# Nanobody designs against a bacterial GIY-YIG domain

The landmark of this site is an arginine at the start of a target strand. It is the only positively charged residue among those the binder touches, and it sits beside a run of mostly small or greasy residues. The target is a GIY-YIG domain-containing protein from Bacteria, a family best known for DNA-cutting enzymes. The binder is a nanobody, which reaches its target mainly through three loops, CDR1 to CDR3. All structures and binding outcomes described here were computed; none was measured in a laboratory.

Target sequence: MSWFVYIVECCDETLYCGITCDIARRLNEHNGTLSGGAKYTASRRPVRLVASAEVESRAEAARIEARIKKLPKRKKLNFIASLKQI

Starting nanobody: QVQLVESGGGLVQAGGSLRLSCAASGRTSRFQVMGWFRQAQGKEREFVATIFWHVPGTYYTNSVKGRFTISRDDATNTVYLQMNSLKPEDTAIYYCAANKLFIDPEQSPQEYYKYWGQGTQVTVSS

Predicted starting complex, target first:
Amino acid sequence: MSWFVYIVECCDETLYCGITCDIARRLNEHNGTLSGGAKYTASRRPVRLVASAEVESRAEAARIEARIKKLPKRKKLNFIASLKQI
Amino acid sequence: QVQLVESGGGLVQAGGSLRLSCAASGRTSRFQVMGWFRQAQGKEREFVATIFWHVPGTYYTNSVKGRFTISRDDATNTVYLQMNSLKPEDTAIYYCAANKLFIDPEQSPQEYYKYWGQGTQVTVSS
């Protein structure tokens, strides 16, 4: 099972970071074509994918997500771009 | 390791068509994006088109919109560039590229692509 960390840009240009095993399904959830999105993105639809990276495990995805959430907006994309490719 | 092999280049008259292929082999299951770049003699390599691996989506540079179509075949790990209405200005070496990270193409996509093919020459005569 593959795990991803991803970043979407909301309609108000804010960024939301999450993890998933299925990016296409998660985007549909965030945009409301499937149930199960997030409160933050539901009030800021539509969202679009602006970055993603496959990581080694769910635990690694969660660690990276936590790091990204603490970064200012302009550093989030640079951080994910700097991740080691597996 | 990862290999990208381009094919389908050649000489064609202006207004003609070519279809480029890029076959990916090796550890390709983690690619997020594949695409095409081109480099004309004496010029910098420029972005042409990308396609996403795990989500719907394509992106094209403005000069090829409506003429070029990027597509993929997941079963064979192959990406295609259908080039129609070719112009002499399209003459270049075309490079296939791929990456295991996705960053929005508007954020300098060339520097984020780690895997590159050797290129295939496209020559469009007037």
């Amino acid at each position: 099972m593959s795990w991803f960390v991803y970043i979407v840009e909301c309609c108000d240009e804010t960024l939301y970071c999450g993890i998933t095993c299925d990016i296409a399904r998660r985007l549909n959830e965030h945009n409301g074509t499937l149930s199960g999105g997030a409160k933050y993105t539901a009030s800021r639809r539509p969202v679009r994918l602006v970055a993603s990276a496959e990581v080694e495990s769910r635990a690694e995805a969660a660690r990276i997500e936590a790091r990204i959430k603490k970064l200012p907006k302009r550093k989030k994309l640079n951080f994910i771009a700097s991740l080691k490719q597996i | 390791q990862v290999q990208l092999v381009e094919s389908g280049g050649g000489l064609v008259q202006a207004g003609g068509s070519l279809r480029l292929s890029c076959a990916a082999s090796g550890r390709t299951s983690r690619f997020q994006v594949m695409g095409w770049f081109r480099q004309a003699q004496g010029k910098e390599r420029e972005f042409v088109a990308t396609i996403f691996w795990h989500v719907p989506g394509t992106y094209y540079t403005n000069s090829v919109k409506g003429r070029f179509t990027i597509s993929r075949d997941d079963a064979t790990n192959t990406v295609y560039l259908q080039m129609n209405s070719l112009k002499p200005e399209d003459t270049a070496i075309y490079y296939c590229a791929a990456n295991k990270l996705f960053i929005d193409p508007e954020q300098s996509p060339q520097e984020y692509y780690k895997y590159w093919g050797q290129g295939t020459q496209v020559t469009v005569s007037s």

Residues are numbered sequentially along each chain. The landmark is the target's Arg48, and its strand runs on to Glu54. Helical residues such as Leu77, Ile80 and Ala81 lie on one side of the site, with the end of the chain, including Gln85 and Ile86, close by. In the starting model, binder Asp104 formed a salt bridge with Arg48, and Phe102 lay against Leu49, Val50 and Ala51. CDR1 reached Glu54 through Arg30.

## 1. L101I/I103V/D104E

This design made three replacements in CDR3, and it was predicted to bind much more tightly than the starting nanobody. It became the parent sequence. Leu101 had touched the target's Ala53, Ala81 and Gln85; Ile101 kept those contacts and added Ile80 and Leu83. Val103 kept its neighbor's contact with Ala81 and gained Leu77. Glu104 preserved both the salt bridge to Arg48 and the backbone pairing with Val50. A better fit of the reshaped greasy side chains may have helped, but the three replacements were not separated.

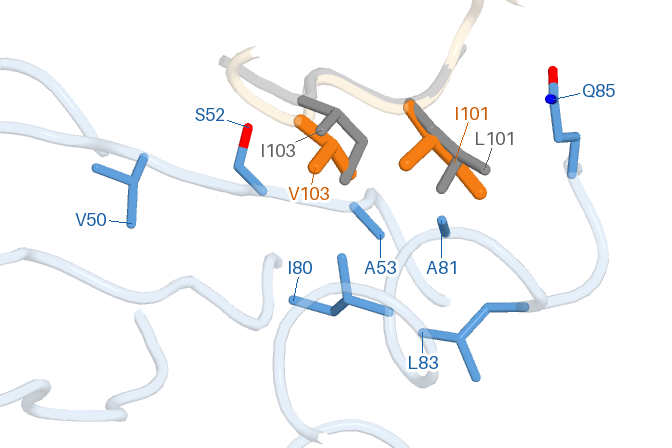
Close-up of L101I and I103V, with the old side chains in gray, the new ones in orange, and target residues including Ala53, Ile80, Ala81 and Leu83 in blue. Throughout, dashed lines are the polar contacts of just the one model drawn; the discussion ignores those that don't recur across predictions.

## 2. R30S

Here a long, charged CDR1 side chain was exchanged for a short, polar one. Predicted binding was again greatly improved, and R30S joined the parent sequence. Arg30 had by then only a marginal contact with the target's Glu54. Ser30 lay against Glu54 and hydrogen-bonded to it through its own backbone, while the binder's Arg27 formed a salt bridge with the same glutamate. The smaller serine may have left room for Arg27 to pair with that negative charge.

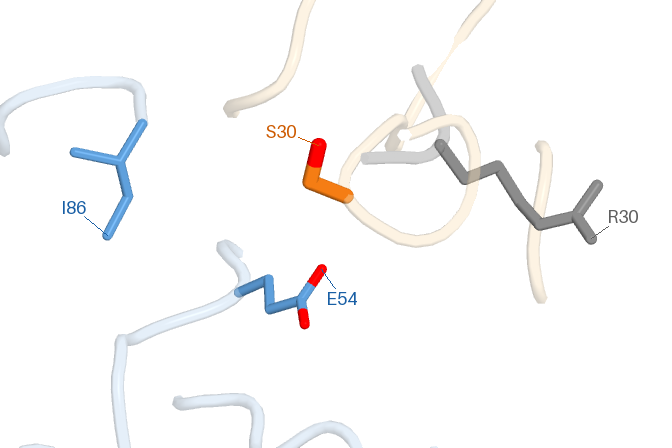
Close-up of R30S beside the target's Glu54 and Ile86.

## 3. G57R/K100R/Y112A

One CDR2 replacement was combined with two in CDR3. The design was predicted to bind more weakly, so the parent sequence was kept. Gly57 had made no lasting contact; Arg57 hydrogen-bonded to the backbone of Leu49 but came close to the target's Arg48. Arg100 kept its backbone hydrogen bond to Gln85 yet lost Lys100's contacts with Ile86. Position 112 touched nothing before or after. Repulsion between the two arginines is a plausible cost, though this design could not assign blame.

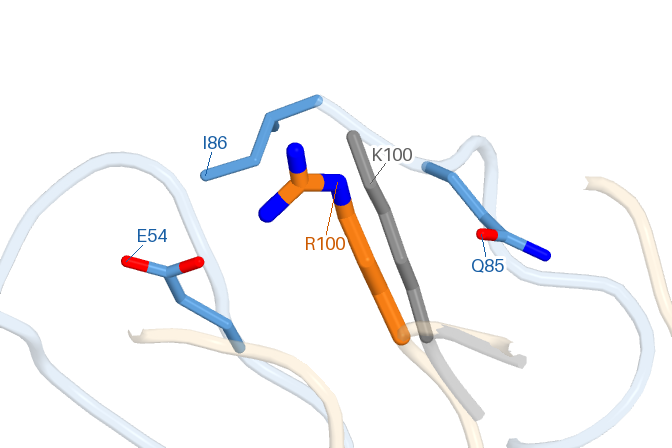
Close-up of K100R near the target's Glu54, Gln85 and Ile86.

## 4. E106L/Y112A

Two CDR3 residues were replaced by uncharged, greasy ones. This design was predicted to bind more tightly, and both replacements entered the parent sequence. The interface offers little to account for it. Glu106 had made only slight contact with the target's Arg48, and Leu106 made none; neither Tyr112 nor Ala112 had a lasting contact. The contacts therefore do not explain the gain, nor do they show which replacement supplied it.

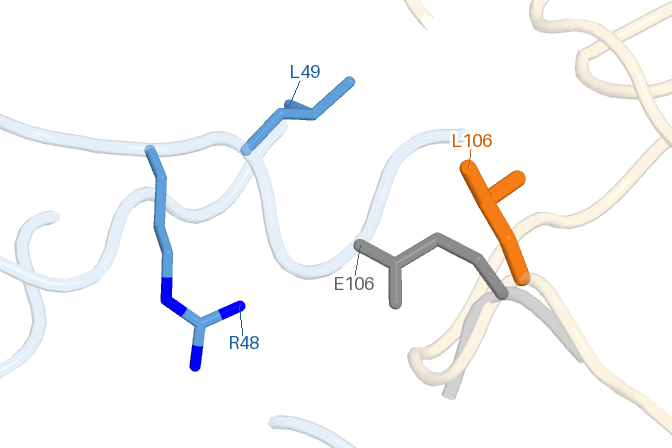
Close-up of E106L near the target's Arg48 and Leu49.

## 5. R27L/F102E

This design removed a charge from CDR1 and introduced one into CDR3. Predicted binding was drastically reduced, and the parent sequence stood. Arg27 had formed a salt bridge with the target's Glu54 and rested against Ile86. Phe102 had covered Leu49, Val50 and Ala51 while its backbone paired with Ser52. The model could not place the new design reliably, so there are no new contacts to compare. Leucine cannot form Arg27's salt bridge, and glutamate is a poor match for a greasy surface; either could have contributed.

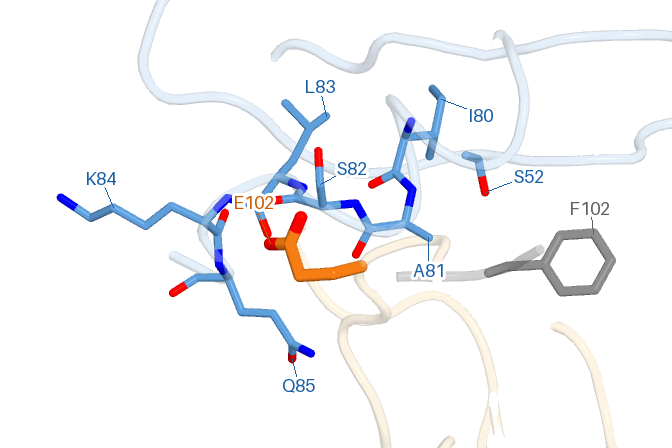
Close-up of F102E laid onto the earlier design's pose, with target residues including Ser52, Ile80, Ala81 and Gln85.

## 6. G57R

The CDR2 replacement was now tried alone. It was predicted to bind more weakly than the parent sequence, which remained in place. Arg57 again hydrogen-bonded to the backbone of Leu49 and again lay close to the target's Arg48. Elsewhere, Val55 lost its contacts with Ile23 and Ala24, and Ser29 lost a hydrogen bond to Glu54. The likeliest reading is that one hydrogen bond did not repay the cost of bringing two positive charges together.

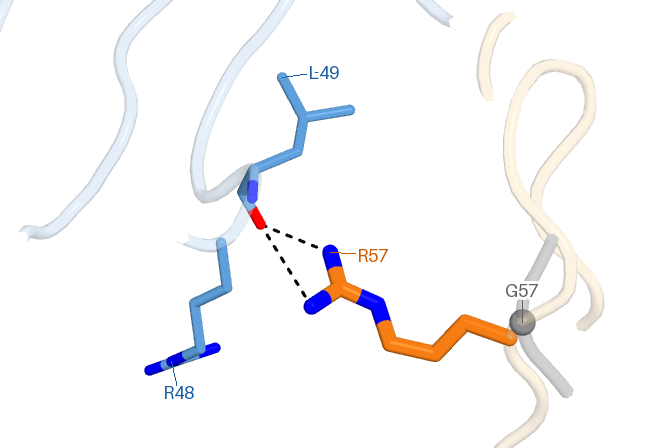
Close-up of G57R beside the target's Arg48 and Leu49.

## 7. G57R/K100R/S108R

All three replacements in this design introduced arginine, one in CDR2 and two in CDR3. Predicted binding was reduced, and nothing was carried forward. Arg57 had the same awkward position near Arg48. Arg100 kept its contacts with Gln85 and Ile86 but lost the backbone hydrogen bond to Gln85, while Arg108, like Ser108, met no target residue. The CDR1 links from Arg27, Ser29 and Ser30 to Glu54 also weakened or vanished. Like charges at Arg48 again offer a partial explanation.

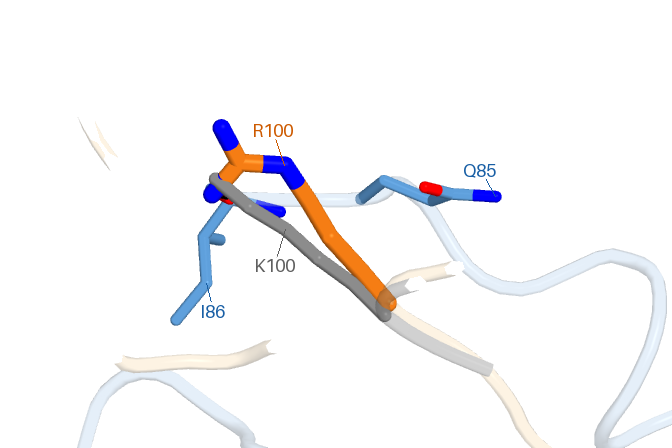
Close-up of K100R near the target's Gln85 and Ile86.

## 8. F31I/G57R/K100R

This design added a CDR1 replacement to the arginines at 57 and 100. It, too, was predicted to bind more weakly, leaving the parent sequence unchanged. Neither Phe31 nor Ile31 made a lasting contact with the target. Arg100 retained every listed contact of Lys100, whereas Arg57 still crowded Arg48. Side-chain hydrogen bonds from Ser29 and Ser30 to Glu54 were lost. The clash of like charges fits the result, but the effect of F31I cannot be read separately.

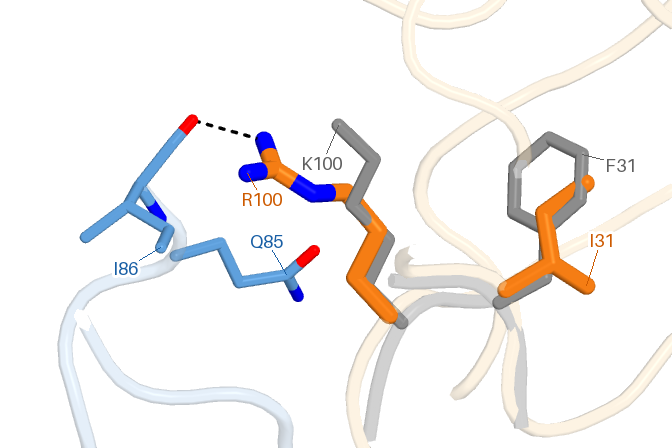
Close-up of K100R and F31I, with the target's Gln85 and Ile86.

## 9. V33A/G57R/K100R

Here the third replacement trimmed a CDR1 valine to alanine. The design was predicted to bind far more weakly, and the parent sequence was retained. Position 33 touched no target residue in either form. Arg100 gained a salt bridge with Glu54, but the CDR1 hydrogen bonds from Ser29 and Ser30 to that glutamate were lost. Arg57 remained close to Arg48. An added salt bridge thus did not rescue the design; whether V33A deepened the loss is unresolved.

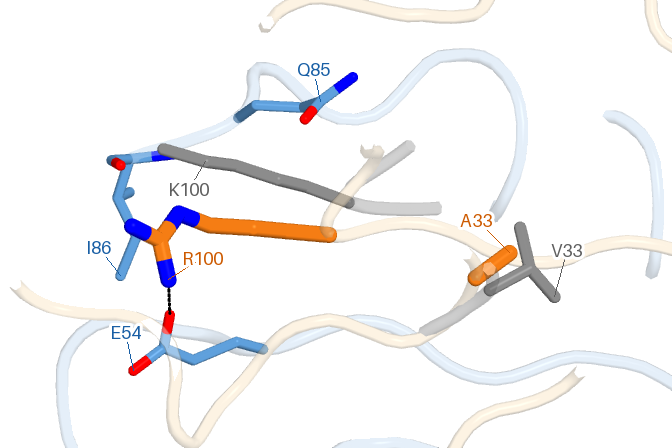
Close-up of K100R and V33A, with the target's Glu54, Gln85 and Ile86.

## 10. K100R

Lysine 100 was replaced by arginine with no other change. Predicted binding was reduced, so lysine stayed in the parent sequence. The binder's backbone still hydrogen-bonded to Gln85, and the new side chain still lay against it. Lost were the side chain's hydrogen bond to the backbone of Ile86 and its contact with that residue, along with hydrogen bonds from Ser29 and Ser30 to Glu54. Arginine keeps the charge but has a bulkier head, which may suit this spot less well.

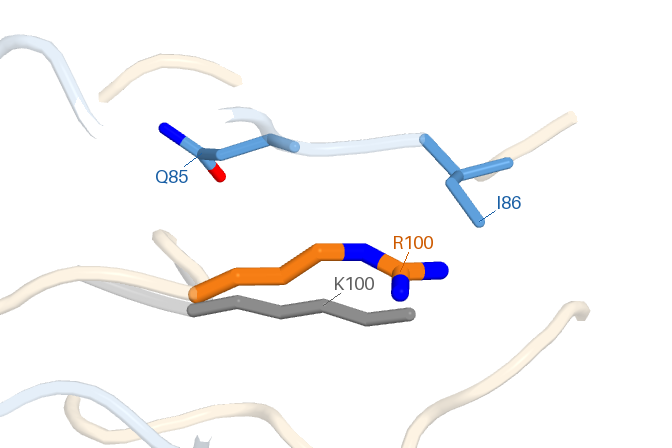
Close-up of K100R beside the target's Gln85 and Ile86.

## 11. G57R/K100R

This design paired the two arginine replacements without a third. It was predicted to bind much more weakly than the parent sequence, which was kept. Arg57 brought its hydrogen bond to Leu49's backbone and its proximity to Arg48. Arg100 kept its hydrogen bonds to Gln85 and Ile86 but no longer rested against Ile86. Val55 shifted from Ile23 and Ala24 toward Leu49. The unfavorable charge pairing near Arg48 probably contributed, as each replacement had also lowered predicted binding alone.

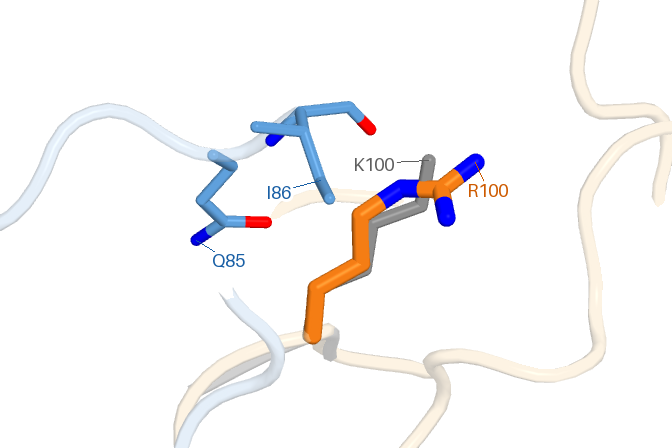
Close-up of K100R beside the target's Gln85 and Ile86.

## 12. V103M/K114A

Two CDR3 side chains were changed, one lengthened and one cut short. Predicted binding fell sharply, and neither replacement was adopted. Val103 had nestled against the target's Leu77 and Ala81, while Lys114 had only grazed Gln85. No dependable model of the new complex emerged, so the new contacts are unknown. The longer methionine may not fit where the compact valine did, but the pair was never split.

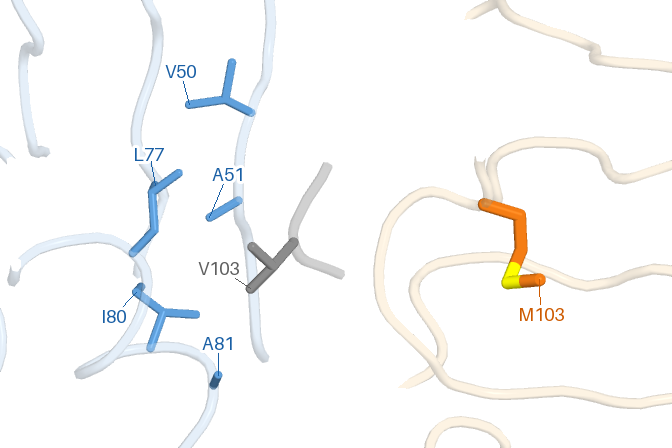
Close-up of V103M laid onto the earlier design's pose, with target residues including Val50, Leu77, Ile80 and Ala81.

## 13. F52H

A CDR2 phenylalanine gave way to histidine, which is also aromatic but smaller and more polar. Predicted binding was essentially unchanged, and the parent sequence kept its phenylalanine. Phe52 had lain against the target's Leu49; His52 made only a faint contact there. The modest consequence suggests that this greasy contact adds little to the predicted affinity.

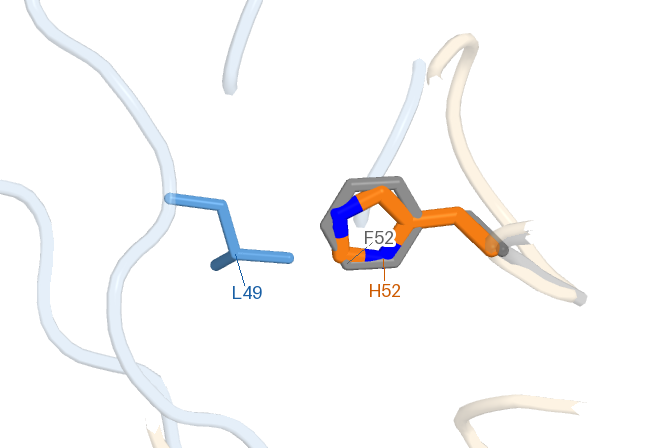
Close-up of F52H beside the target's Leu49.

## 14. F52W/I101H/V103W

This design placed larger aromatic side chains at 52 and 103 and a polar ring at 101. It was predicted to bind far more weakly, and the parent sequence was unaffected. Ile101 had touched Ile80, Ala81, Leu83 and Gln85, beside Val103's contacts with Leu77 and Ala81. The complex could not be modelled with confidence. Histidine's polarity and tryptophan's bulk both look ill suited to this greasy area, although the three replacements cannot be told apart.

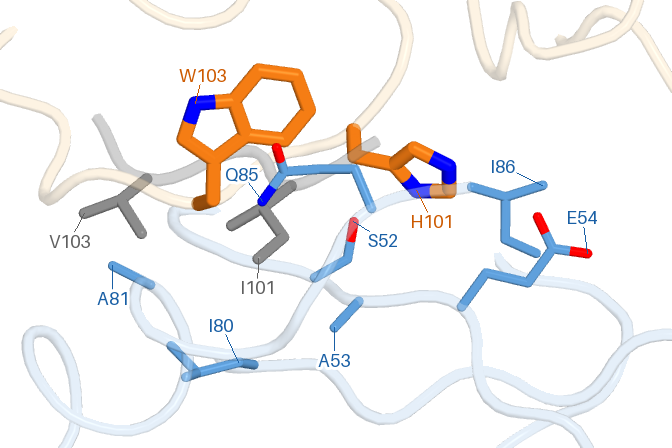
Close-up of I101H and V103W, with target residues including Ala53, Ile80, Ala81 and Gln85.

## 15. S30T

Position 30 was revisited with threonine, which has serine's hydroxyl plus a methyl group. The result was weaker predicted binding, and serine was kept. Ser30 had hydrogen-bonded to Glu54 through both backbone and side chain, and to the backbone of Ile86. Thr30 still touched Glu54, but those hydrogen bonds were gone, as was Ser29's to Glu54. The extra methyl may be more bulk than this tight spot tolerates.

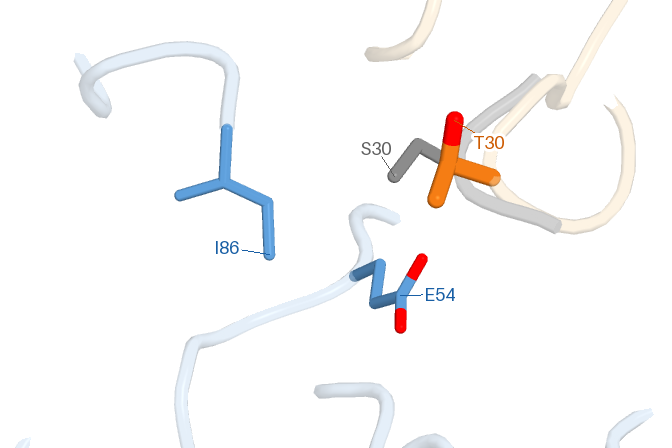
Close-up of S30T beside the target's Glu54 and Ile86.

## 16. Q110V

A polar CDR3 residue was replaced by a greasy one. Predicted binding stayed about the same, so the parent sequence was left alone. Neither Gln110 nor Val110 had a lasting contact with the target, which fits the lack of a clear effect.

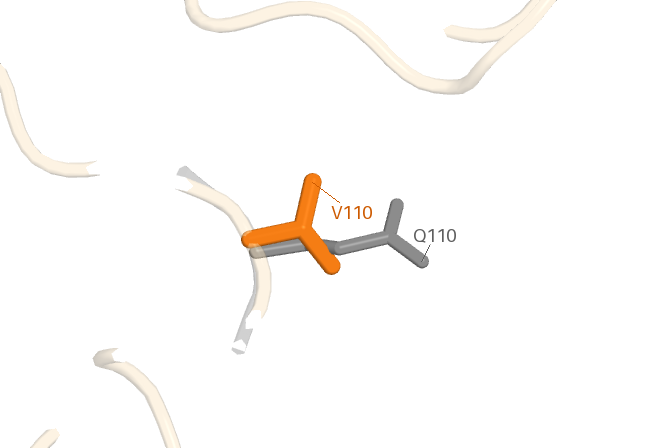
Close-up of Q110V, with no target residue close enough to be drawn.

## The final design

The best design overall was the parent sequence set by E106L/Y112A, which also carries L101I/I103V/D104E and R30S. It was predicted to bind far more tightly than the starting nanobody, with a confidently modelled interface.

Final nanobody: QVQLVESGGGLVQAGGSLRLSCAASGRTSSFQVMGWFRQAQGKEREFVATIFWHVPGTYYTNSVKGRFTISRDDATNTVYLQMNSLKPEDTAIYYCAANKIFVEPLQSPQEAYKYWGQGTQVTVSS

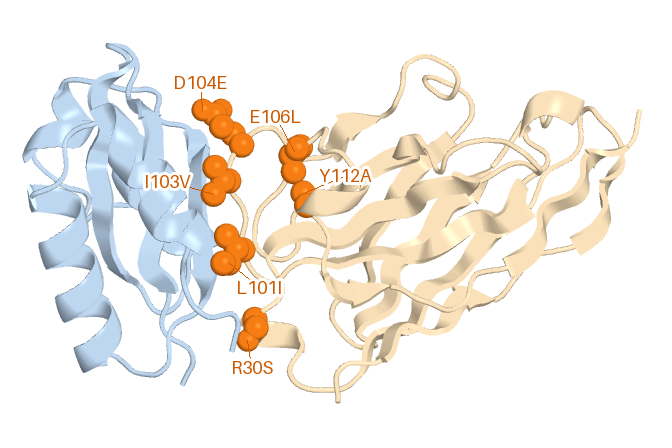
The whole final complex, with the target in pale blue, the binder in pale orange, and side chains that differ from the start as orange spheres.

## What this target wants from a binder

The predictions favor a CDR3 that matches the target's strand in both shape and charge. At 101 and 103 they favor compact, greasy side chains, isoleucine and valine, against Ile80, Ala81 and their neighbors. Larger or polar substitutes there appeared only in poorly ranked combinations, so their separate costs are uncertain. Phe102 suits the greasy stretch from Leu49 to Ala51, though its replacement was tested only alongside the loss of Arg27. At 104, an acidic residue answers Arg48; glutamate was part of an improved trio, but its advantage over aspartate was not isolated.

Around Glu54, the predictions favor a small serine at 30, with Arg27 supplying the positive charge. Both arginine and threonine at 30 ranked below serine. Lysine is preferred at 100, where arginine lowered predicted binding even when it was the only change.

The clearest thing to avoid is positive charge near Arg48: arginine at 57 was unfavorable alone and in every combination tried. Positions 52 and 110 seem more forgiving, at least toward histidine and valine respectively. Leucine at 106 and alanine at 112 are worth keeping as a pair, for reasons the contacts do not reveal.